# Reading one nanobody interface, edit by edit

## An arginine in the middle of the site

Start with an arginine. It sits on a helix of the target, carries a full positive charge, and faces the second binding loop of the nanobody we are about to follow. The target is a YwpF-like family protein from Bacillaceae. Every structure and every binding effect described here is computed by structure-based prediction; none has been measured.

Target sequence: MKTFKLVALQFADKHDKPQPVTLLDGLIINKEDGENHWVLEALLDKEYEVMFQRLMMNKETFKVYATISKKSNDPATLSAVVTHITTIGNRISVLMDGLLTERRTNMSEIVLADLIEKGLSGPQLLTQFRLHLQDKKTTRPSAQ

Starting nanobody: EVQLVESGGGLVQAGGSLRLSCVASGITLEDSLLAWYRQPPGNERDWVATIWDDDTLYADSVKGRFTVSRDNAKNTLYLQMNSLEPEDTATYYCWDPFARIWGQGTLVTVSS

This is the structural model for those sequences.
């Protein structure tokens, strides 16, 4: 097994729209079983508990985009199921089994599709798309 | 441009009730994950309740006394607060964690 830092997580909702999850800490573990099985552990605020509890109770499979090791990396896409939830004060630890479906996800295409679906076009679309790209860059210290 | 606007706060005696409202604009609340938080004077914000679709979850300190609900036609989230205690004194906020949008808050003061 190989363990990596999970540095960002996005949840694909019912409409396949990426929703950023505020990740306080996280780990992702490659089981190295030759079948692309991974384990994810995410430390989250209590606000997410109702969502993950429902997913667990329904044994619902859902798509996640996991950014591994560095925030600048393209995320992997996994098909996940919640296996355990632990309450830790005002926070939760969510344990998930994941099947890796894409090693490098083109998030720019996903963001663009979401903006188009929201009805943006022309200069407004370009402006919002550029802002999303800048937000990715602004999570890094400026070189000066 | 997404906004959340809380209202319904005020001064109430212990044992009383209030209903808070959070009106949303620029988003549709029907399928959103939404939370109520409260910030007691001089303290950090504490989670109170969350609603996602029809599923709800409450902090232990408010279970059985508070009820979260929504009216999709009015795009409004509600927090019904019963059996209020002085410890419930706080500014109450609604919060959309996916959009990362807070409301401006509404003050609830519970006197003994």
């Amino acid at each position: 097994m190989k363990t990596f830092k999970l540095v960002a997580l996005q949840f694909a909702d019912k409409h396949d729209k990426p929703q950023p999850v505020t990740l306080l800490d996280g780990l992702i573990i490659n089981k190295e079983d030759g079948e692309n099985h991974w384990v994810l552990e995410a430390l989250l605020d209590k606000e997410y508990e109702v969502m993950f509890q429902r997913l667990m109770m329904n044994k619902e499979t859902f798509k996640v985009y996991a950014t591994i090791s560095k925030k600048s990396n393209d995320p992997a896409t996994l098909s996940a199921v919640v296996t355990h939830i632990t309450t830790i004060g005002n926070r939760i630890s969510v344990l998930m089994d994941g099947l890796l479906t894409e090693r490098r996800t083109n998030m720019s295409e996903i963001v663009l599709a979401d903006l188009i679906e929201k009805g943006l076009s022309g200069p407004q679309l370009l402006t919002q798309f550029r802002l999303h790209l800048q937000d990715k860059k602004t999570t890094r210290p400026s070189a000066q | 441009e997404v906004q959340l606007v809380e209202s319904g706060g005020g001064l109430v005696q212990a044992g009383g009730s209030l209903r808070l409202s959070c009106v949303a604009s620029g988003i549709t609340l029907e399928d959103s994950l939404l939370a109520w938080y409260r910030q007691p004077p001089g303290n950090e914000r504490d989670w109170v309740a969350t609603i996602w679709d029809d599923d709800t979850l409450y902090a232990d300190s408010v279970k059985g006394r508070f009820t979260v609900s929504r009216d999709n036609a009015k795009n409004t989230l509600y927090l019904q607060m019963n059996s209020l205690e002085p410890e419930d004194t706080a500014t109450y906020y609604c919060w959309d964690p996916f959009a990362r949008i807070w409301g401006q808050g509404t003050l609830v003061t519970v006197s003994s």

Residues are counted straight along each chain, so the nanobody numbers are not those of an antibody numbering scheme.

The arginine is the target's Arg54. In the starting model, binder Asp53 and Asp55, both in CDR2, form salt bridges with it. Next to it the same helix offers a greasier patch, Tyr48, Val50 and Met51, which meets binder Leu33 from CDR1, Leu57 from CDR2 and Phe98 from CDR3. Target Glu47 is the polar hub: binder Tyr37 and Trp95 hydrogen-bond to it, and the side chain of binder Thr50 hydrogen-bonds to its backbone. Binder Trp52 lies across Met51, Arg54 and Leu55.

Each variant below is compared with the baseline, meaning the best design so far. For every one, try a guess before reading on.

## L33F and L57R

The first variant swaps two binder leucines, Leu33 in CDR1 for phenylalanine and Leu57 in CDR2 for arginine. Together they are predicted to impair binding severely. In the baseline, Leu33 sits against target Tyr48 and Met51, while Leu57 covers Glu49 and Val50. With both edits the model finds no reliable placement, so there are no new contacts to read. One plausible reason is size: both newcomers are bulkier than leucine. The pair cannot be split, and the baseline stays.

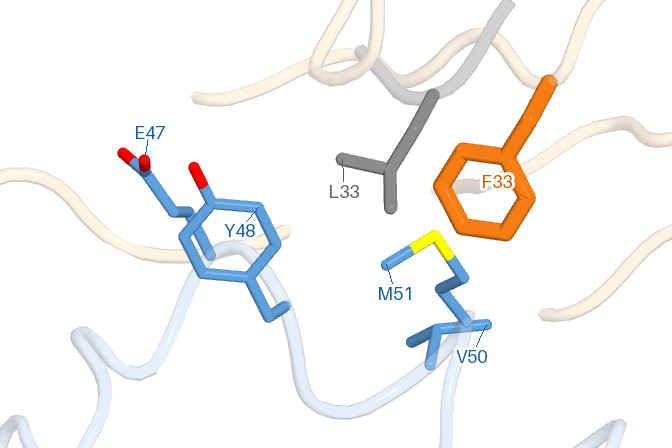
Close-up of L33F, with the old side chain gray, the new one orange and target residues Glu47, Tyr48, Val50 and Met51 in blue. The close-ups each come from a single predicted structure, whose polar contacts are dashed; a bond that most other predictions lack is treated as absent in the text.

## D53G and L57V

Here binder Asp53 becomes glycine and Leu57 becomes valine, both in CDR2. The modelled interface deteriorates badly, and the baseline is kept. Asp53 gives up its salt bridge with target Arg54, since glycine has no side chain to offer. Valine stays greasy but is shorter than leucine above Glu49 and Val50. The lost charge is the likelier problem, though that is an inference: the docked arrangement is no longer dependable, and neither edit is tested alone.

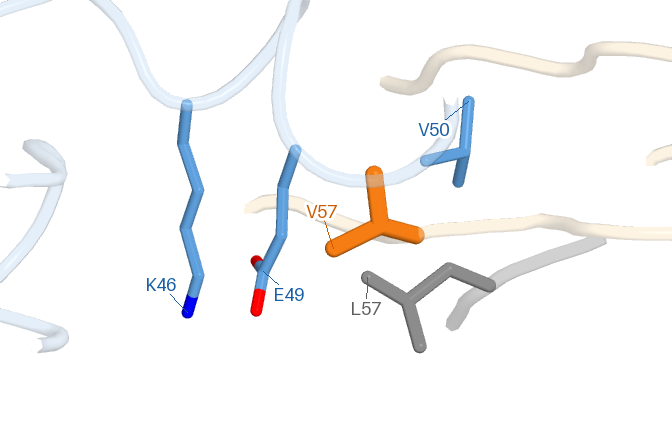
Close-up of L57V beside target residues Lys46, Glu49 and Val50.

## D55F and F98Y

This variant turns binder Asp55 in CDR2 into phenylalanine and Phe98 in CDR3 into tyrosine. Predicted affinity falls steeply, so nothing is carried forward. Asp55 is the second acid paired with target Arg54, and phenylalanine cannot form that salt bridge. Phe98 rests on Gln19, Tyr48 and Met51; tyrosine keeps the ring but adds a polar hydroxyl, which may suit that spot less well. The model gives no trustworthy pose, so the blame stays shared.

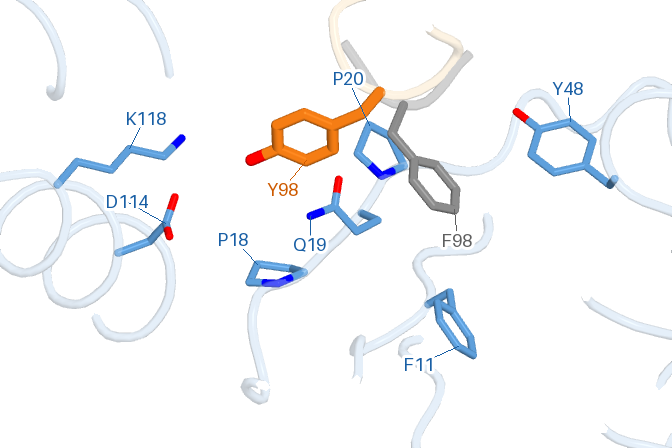
Close-up of F98Y, laid onto the earlier design's pose, with target residues including Phe11, Gln19, Pro20 and Tyr48.

## D55E, L57E and R100K

Three edits arrive together: binder Asp55 to glutamate and Leu57 to glutamate in CDR2, and Arg100 to lysine in CDR3. The combination is predicted to be highly damaging, and the baseline stands. D55E keeps the negative charge opposite target Arg54 on a longer side chain. R100K keeps a positive charge where the arginine only grazes Pro20 and Thr22. L57E is the more drastic change, placing an acid where leucine meets Val50 and the acidic Glu49. Repulsion there is a reasonable suspicion, but the uncertain pose cannot confirm it.

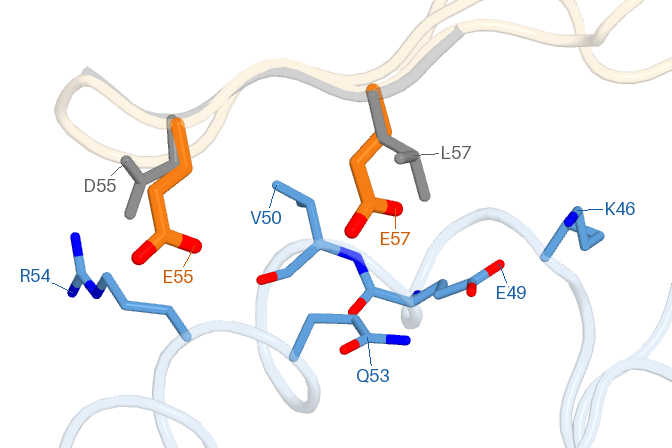
Close-up of L57E and D55E, laid onto the earlier design's pose, with target residues Lys46, Glu49, Val50, Gln53 and Arg54.

## L33I and F98W

Binder Leu33 becomes isoleucine and Phe98 becomes tryptophan, so both positions stay hydrophobic. Even so, binding is predicted to be far weaker, and the baseline is unchanged. Leu33 touches target Tyr48 and Met51, and Phe98 adds Gln19 to those two. Tryptophan is larger than phenylalanine and may not fit the same space. That is only a guess: the model loses its confident placement, and the contacts do not say which edit matters.

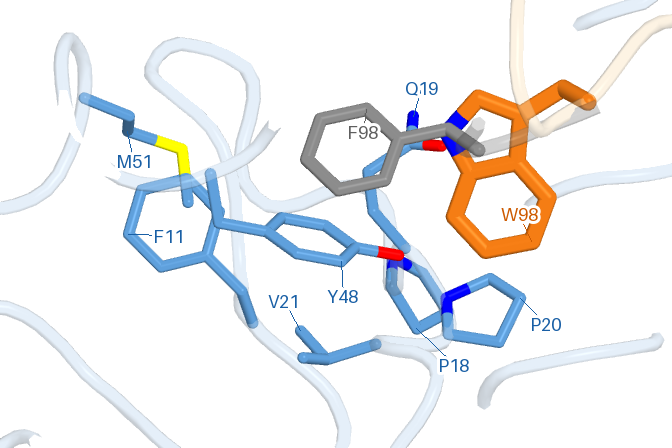
Close-up of F98W, laid onto the earlier design's pose, with target residues including Phe11, Gln19, Tyr48 and Met51.

## A35S, T56V and F98G

Now binder Ala35 in CDR1 becomes serine, Thr56 in CDR2 becomes valine, and Phe98 in CDR3 becomes glycine. Predicted affinity barely moves, and the edits are not carried forward. Glycine gives up the phenylalanine's contacts with target Gln19, Tyr48 and Met51, keeping only a faint touch on Pro20. Elsewhere Ser35 picks up a hydrogen bond to Glu47, where alanine had no steady contact, and Thr50 now also presses against Glu47. Position 56 merely grazes Val50, before and after. The new polar contacts may offset the lost aromatic ring, but only as a set.

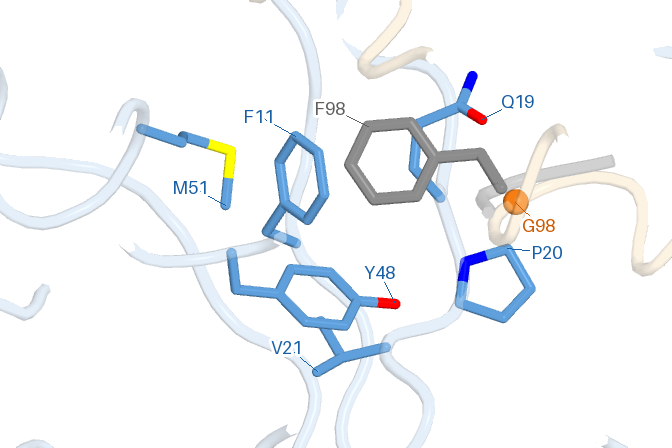
Close-up of F98G with target residues including Gln19, Pro20, Tyr48 and Met51.

## L57M and R100K

Binder Leu57 becomes methionine, and Arg100 becomes lysine. The pair is predicted to improve binding, and both edits join the baseline. Met57 covers the same target residues as the leucine did, Glu49 and Val50. Lys100 keeps its positive charge but now grazes only Thr22, without Pro20. Methionine is a flexible, greasy side chain of similar size, which may let it settle well here. The contact list hardly changes, however, so it does not truly account for the gain or assign it to either edit.

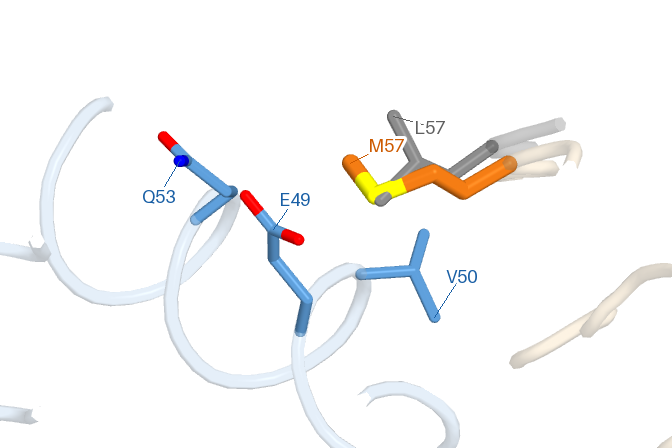
Close-up of L57M with target residues Glu49, Val50 and Gln53.

## L33I and T50V

From the new baseline, binder Leu33 becomes isoleucine and Thr50 in CDR2 becomes valine. The modelled interface worsens drastically, and the baseline holds. Thr50 has been doing two jobs: its side chain hydrogen-bonds to the backbone of target Glu47, and it packs against Glu47 and Val50. Valine has much the same size but no hydroxyl, so that hydrogen bond cannot form. This is a sensible reading, though L33I changes at the same time and no firm pose survives.

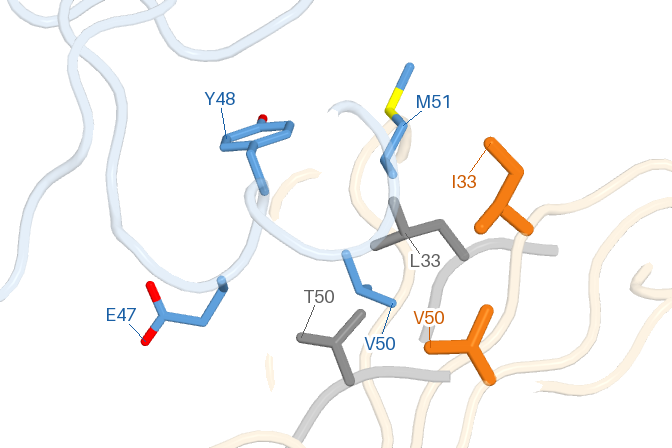
Close-up of L33I and T50V with target residues Glu47, Tyr48, Val50 and Met51.

## D31S, T50W and K100R

Binder Asp31 in CDR1 becomes serine, Thr50 becomes tryptophan, and Lys100 goes back to arginine. This is predicted to be severely damaging, so the baseline keeps all three of its residues. Asp31 forms a salt bridge with target Lys14, which an uncharged serine cannot replace. Thr50 is a small residue tucked against Glu47 and Val50, and tryptophan is far bulkier. Either loss could matter. With the placement unresolved, the model does not rank them.

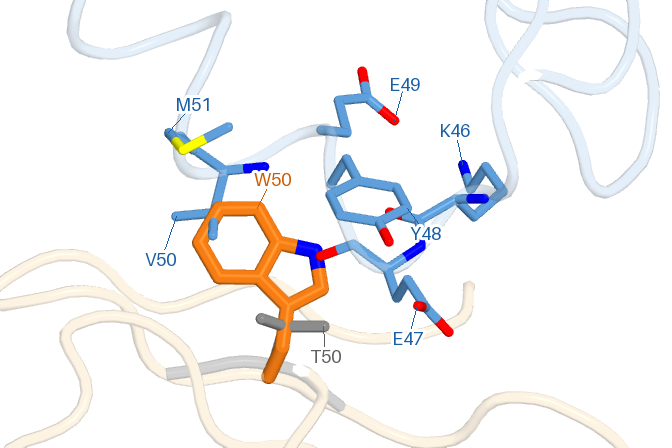
Close-up of T50W, laid onto the earlier design's pose, with target residues including Lys46, Glu47, Glu49 and Val50.

## T50D, D54P and P97E

This time binder Thr50 becomes aspartate, Asp54 in CDR2 becomes proline, and Pro97 in CDR3 becomes glutamate. Predicted affinity drops heavily, and the baseline is retained. Thr50 and Pro97 both lie against target Glu47, and Pro97 also meets Tyr48. The variant therefore brings two new acids towards an existing one, and like charges repel. Asp54 only brushes Arg54, so its contact is a smaller loss. No dependable pose remains to separate the three.

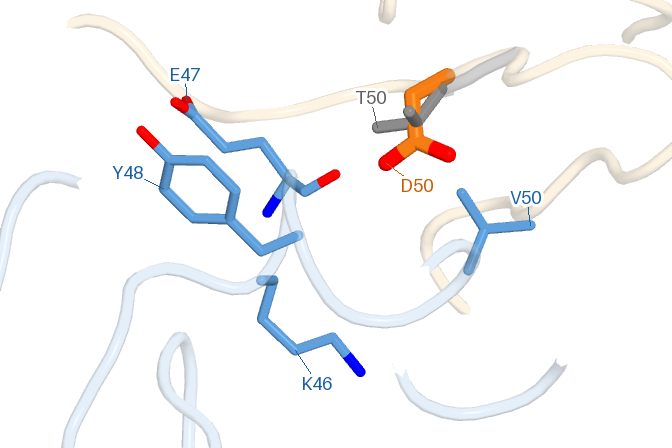
Close-up of T50D, laid onto the earlier design's pose, with target residues Lys46, Glu47, Tyr48 and Val50.

## W52M and D53S

Binder Trp52 becomes methionine and its neighbour Asp53 becomes serine. The variant is predicted to bind much more weakly, and the baseline continues. Trp52 spreads over target Met51 and Arg54, while Asp53 pairs its charge with Arg54. Serine has no charge to give, and methionine has no aromatic ring. Since both edits reduce what faces the arginine, that is the probable weak point, but the model cannot place this variant with confidence.

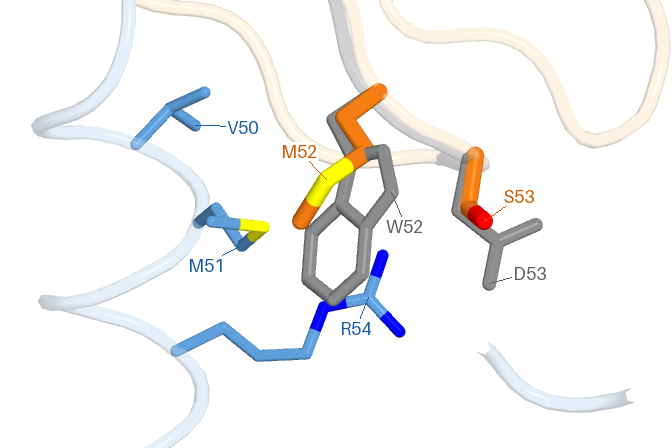
Close-up of W52M and D53S, laid onto the earlier design's pose, with target residues Val50, Met51 and Arg54.

## W52Y, D53S and D55G

Three CDR2 edits come next: binder Trp52 to tyrosine, Asp53 to serine and Asp55 to glycine. The modelled interface suffers greatly, and the baseline is untouched. Tyrosine keeps an aromatic ring, though a smaller one, beside target Met51 and Arg54. The two acids, by contrast, both vanish, leaving neither salt bridge with Arg54. Losing that charge pairing is the simplest explanation, offered cautiously because the predicted pose is unreliable.

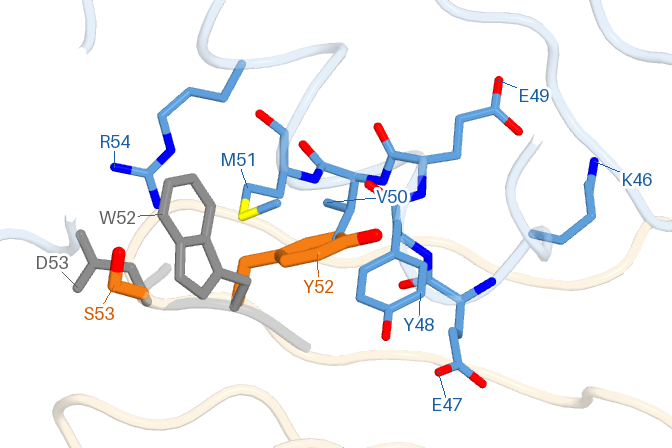
Close-up of W52Y and D53S, laid onto the earlier design's pose, with target residues including Glu47, Val50, Met51 and Arg54.

## T28S, D54E and P97I

Binder Thr28 in CDR1 becomes serine, Asp54 becomes glutamate, and Pro97 becomes isoleucine. The trio is predicted to be strongly advantageous, and all three edits enter the baseline. Ile97 still meets target Glu47 and Tyr48, as the proline did. Position 28 has no steady contact either way, and Glu54 loses the light brush with Arg54. The whole pose shifts: Trp52 gains Phe11, while Phe98 lets go of Tyr48. Isoleucine offers more greasy surface than proline, which may help, but these contacts do not explain so large a gain.

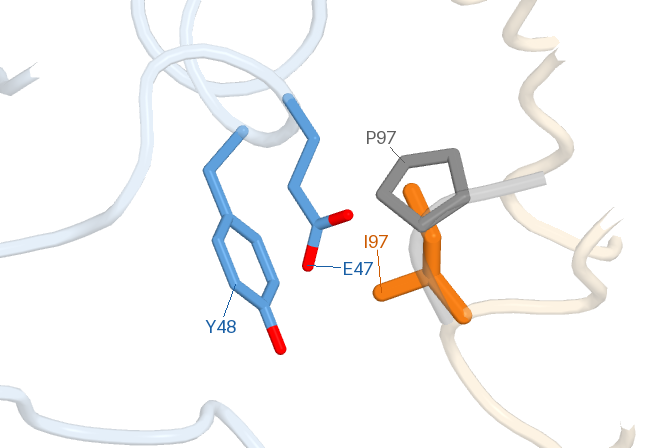
Close-up of P97I with target residues Glu47 and Tyr48.

## L33R and D53E

Binder Leu33 becomes arginine and Asp53 becomes glutamate. Binding is predicted to be far poorer, and the baseline remains. Glu53 keeps the salt bridge with target Arg54 but no longer packs on it. Arg33 has no steady contact at all, where leucine covered Tyr48 and Met51. The pose moves too: Trp52 trades Leu55 for Val50, and Phe98 loses Met51. A charged side chain is a poor match for a greasy patch, so L33R is the stronger suspect, though not an isolated one.

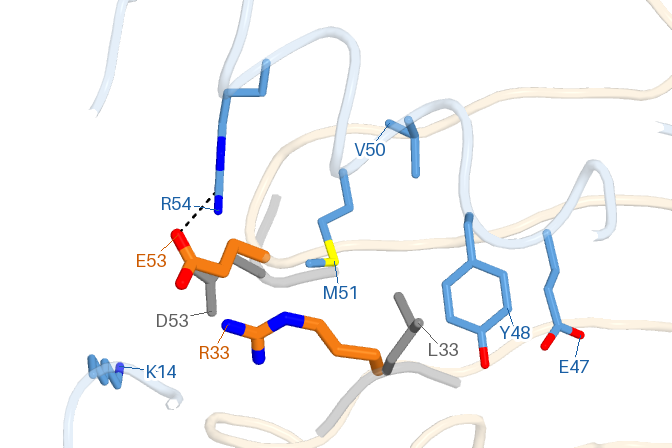
Close-up of D53E and L33R with target residues including Lys14, Tyr48, Met51 and Arg54.

## L33E, T56Y and F98G

Binder Leu33 becomes glutamate, Thr56 becomes tyrosine, and Phe98 becomes glycine. Together they are predicted to be gravely damaging, and the baseline is kept. Leu33 loses its greasy character against target Tyr48 and Met51, and glycine removes the ring that now packs on Phe11, Gln19 and Met51. Thr56 only skims Val50. Two hydrophobic anchors disappear at once, a likely cause, but the binder's position is too uncertain to check it.

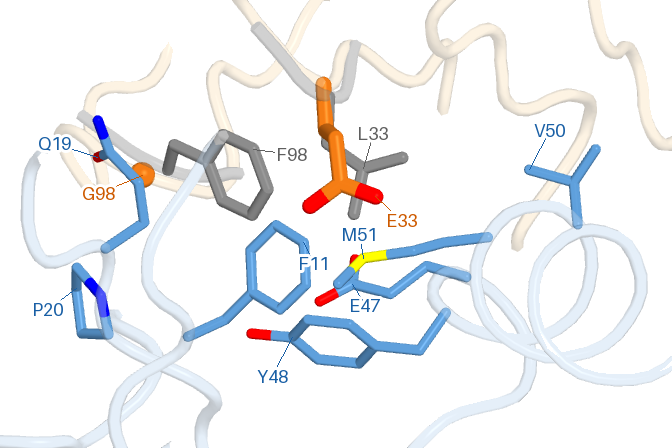
Close-up of L33E and F98G, laid onto the earlier design's pose, with target residues including Phe11, Gln19, Tyr48 and Met51.

## T50Y, I97H and F98D

Binder Thr50 becomes tyrosine, Ile97 becomes histidine, and Phe98 becomes aspartate. Predicted affinity collapses, and the baseline survives intact. Tyrosine is much larger than the threonine nestled by target Glu47 and Val50. Histidine is more polar than the isoleucine on Glu47 and Tyr48, and aspartate puts a charge where phenylalanine met Phe11, Gln19 and Met51. Lost hydrophobic contact in CDR3 probably contributes; how much is unclear without a settled pose.

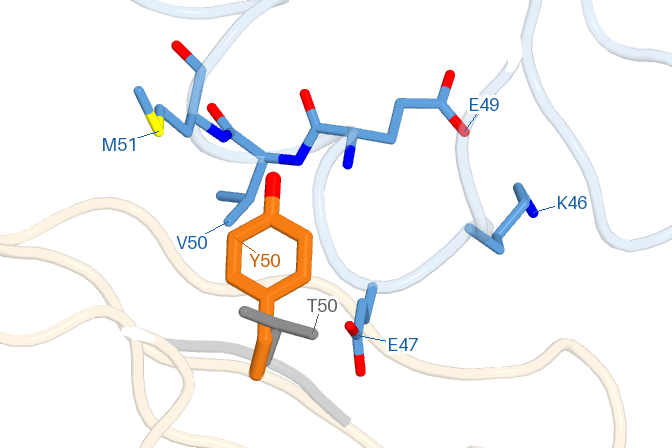
Close-up of T50Y, laid onto the earlier design's pose, with target residues Lys46, Glu47, Glu49, Val50 and Met51.

## D55W and I101F

Binder Asp55 becomes tryptophan, and Ile101 in CDR3 becomes phenylalanine. The change is predicted to be tolerated, with binding about level, so the baseline stays. Trp55 loses the salt bridge with target Arg54 but still packs on it, and adds the target's own Met57. Against that, binder Asp53 no longer packs on Arg54, binder Met57 loses Gln53, and Phe101 drops a faint touch on Gln128. The broad aromatic surface may make up for the missing charge.

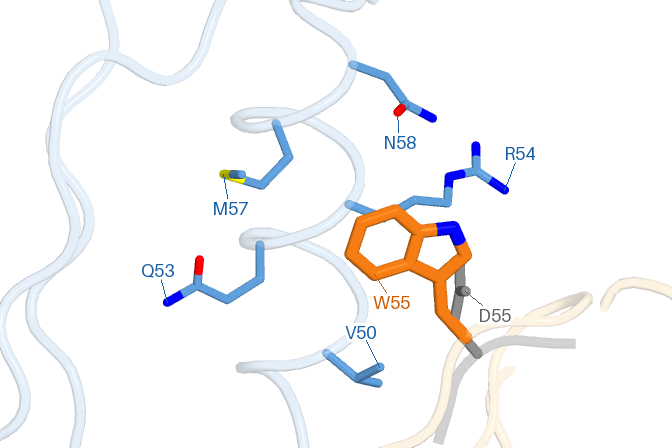
Close-up of D55W with target residues Val50, Gln53, Arg54, Met57 and Asn58.

## The design that remains

The best design overall is the baseline with L57M, R100K, T28S, D54E and P97I, predicted to bind far better than the starting nanobody.

Final nanobody: EVQLVESGGGLVQAGGSLRLSCVASGISLEDSLLAWYRQPPGNERDWVATIWDEDTMYADSVKGRFTVSRDNAKNTLYLQMNSLEPEDTATYYCWDIFAKIWGQGTLVTVSS

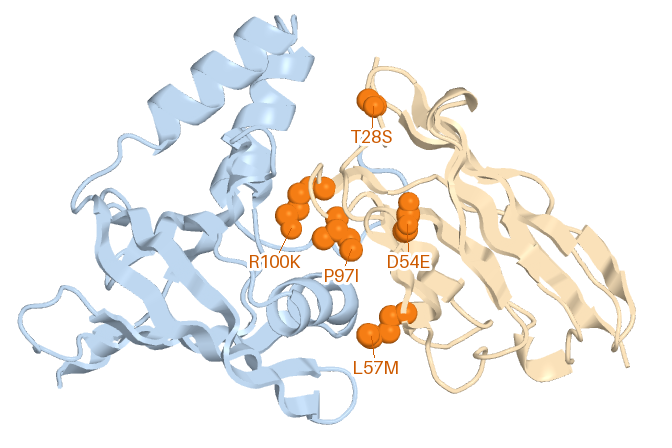
The whole final complex, with the target pale blue, the binder pale orange, and the side chains that differ from the start shown as orange spheres.

## What this target wants from a binder

The predictions favor negative charge facing target Arg54. Aspartate at binder positions 53 and 55 supplies it. Every variant that changes Asp53 fares much worse, always with other edits present. Position 55 is less strict: tryptophan is tolerated there, alongside I101F. Asp31 plays a similar role towards Lys14, though its only replacement came in a crowded variant.

Against Tyr48 and Met51, they favor leucine at position 33. Phenylalanine, isoleucine, arginine and glutamate all appear only in much weaker variants, again never alone. Position 57, over Glu49 and Val50, suits a greasy, flexible side chain such as leucine or methionine; valine, arginine and glutamate occur only in failing combinations. Trp52 is best left as the broad aromatic it is.

Beside Glu47, position 50 calls for something small that can hydrogen-bond, as threonine does. Valine, tryptophan, aspartate and tyrosine each coincide with a heavy loss. Position 97 accepts proline and, in the best design, isoleucine, while glutamate and histidine appear in poor company. Phenylalanine at 98 is the safe choice, though glycine can be tolerated when other contacts compensate. At position 100, lysine belongs to the best design, but its own share is unknown.

What to avoid, then, is stripping the acids from Arg54, bringing new acids towards Glu47 or Glu49, placing charge on the greasy patch, and crowding position 50. These are patterns in predictions, drawn mostly from edits made together, and single changes would be the way to sharpen them.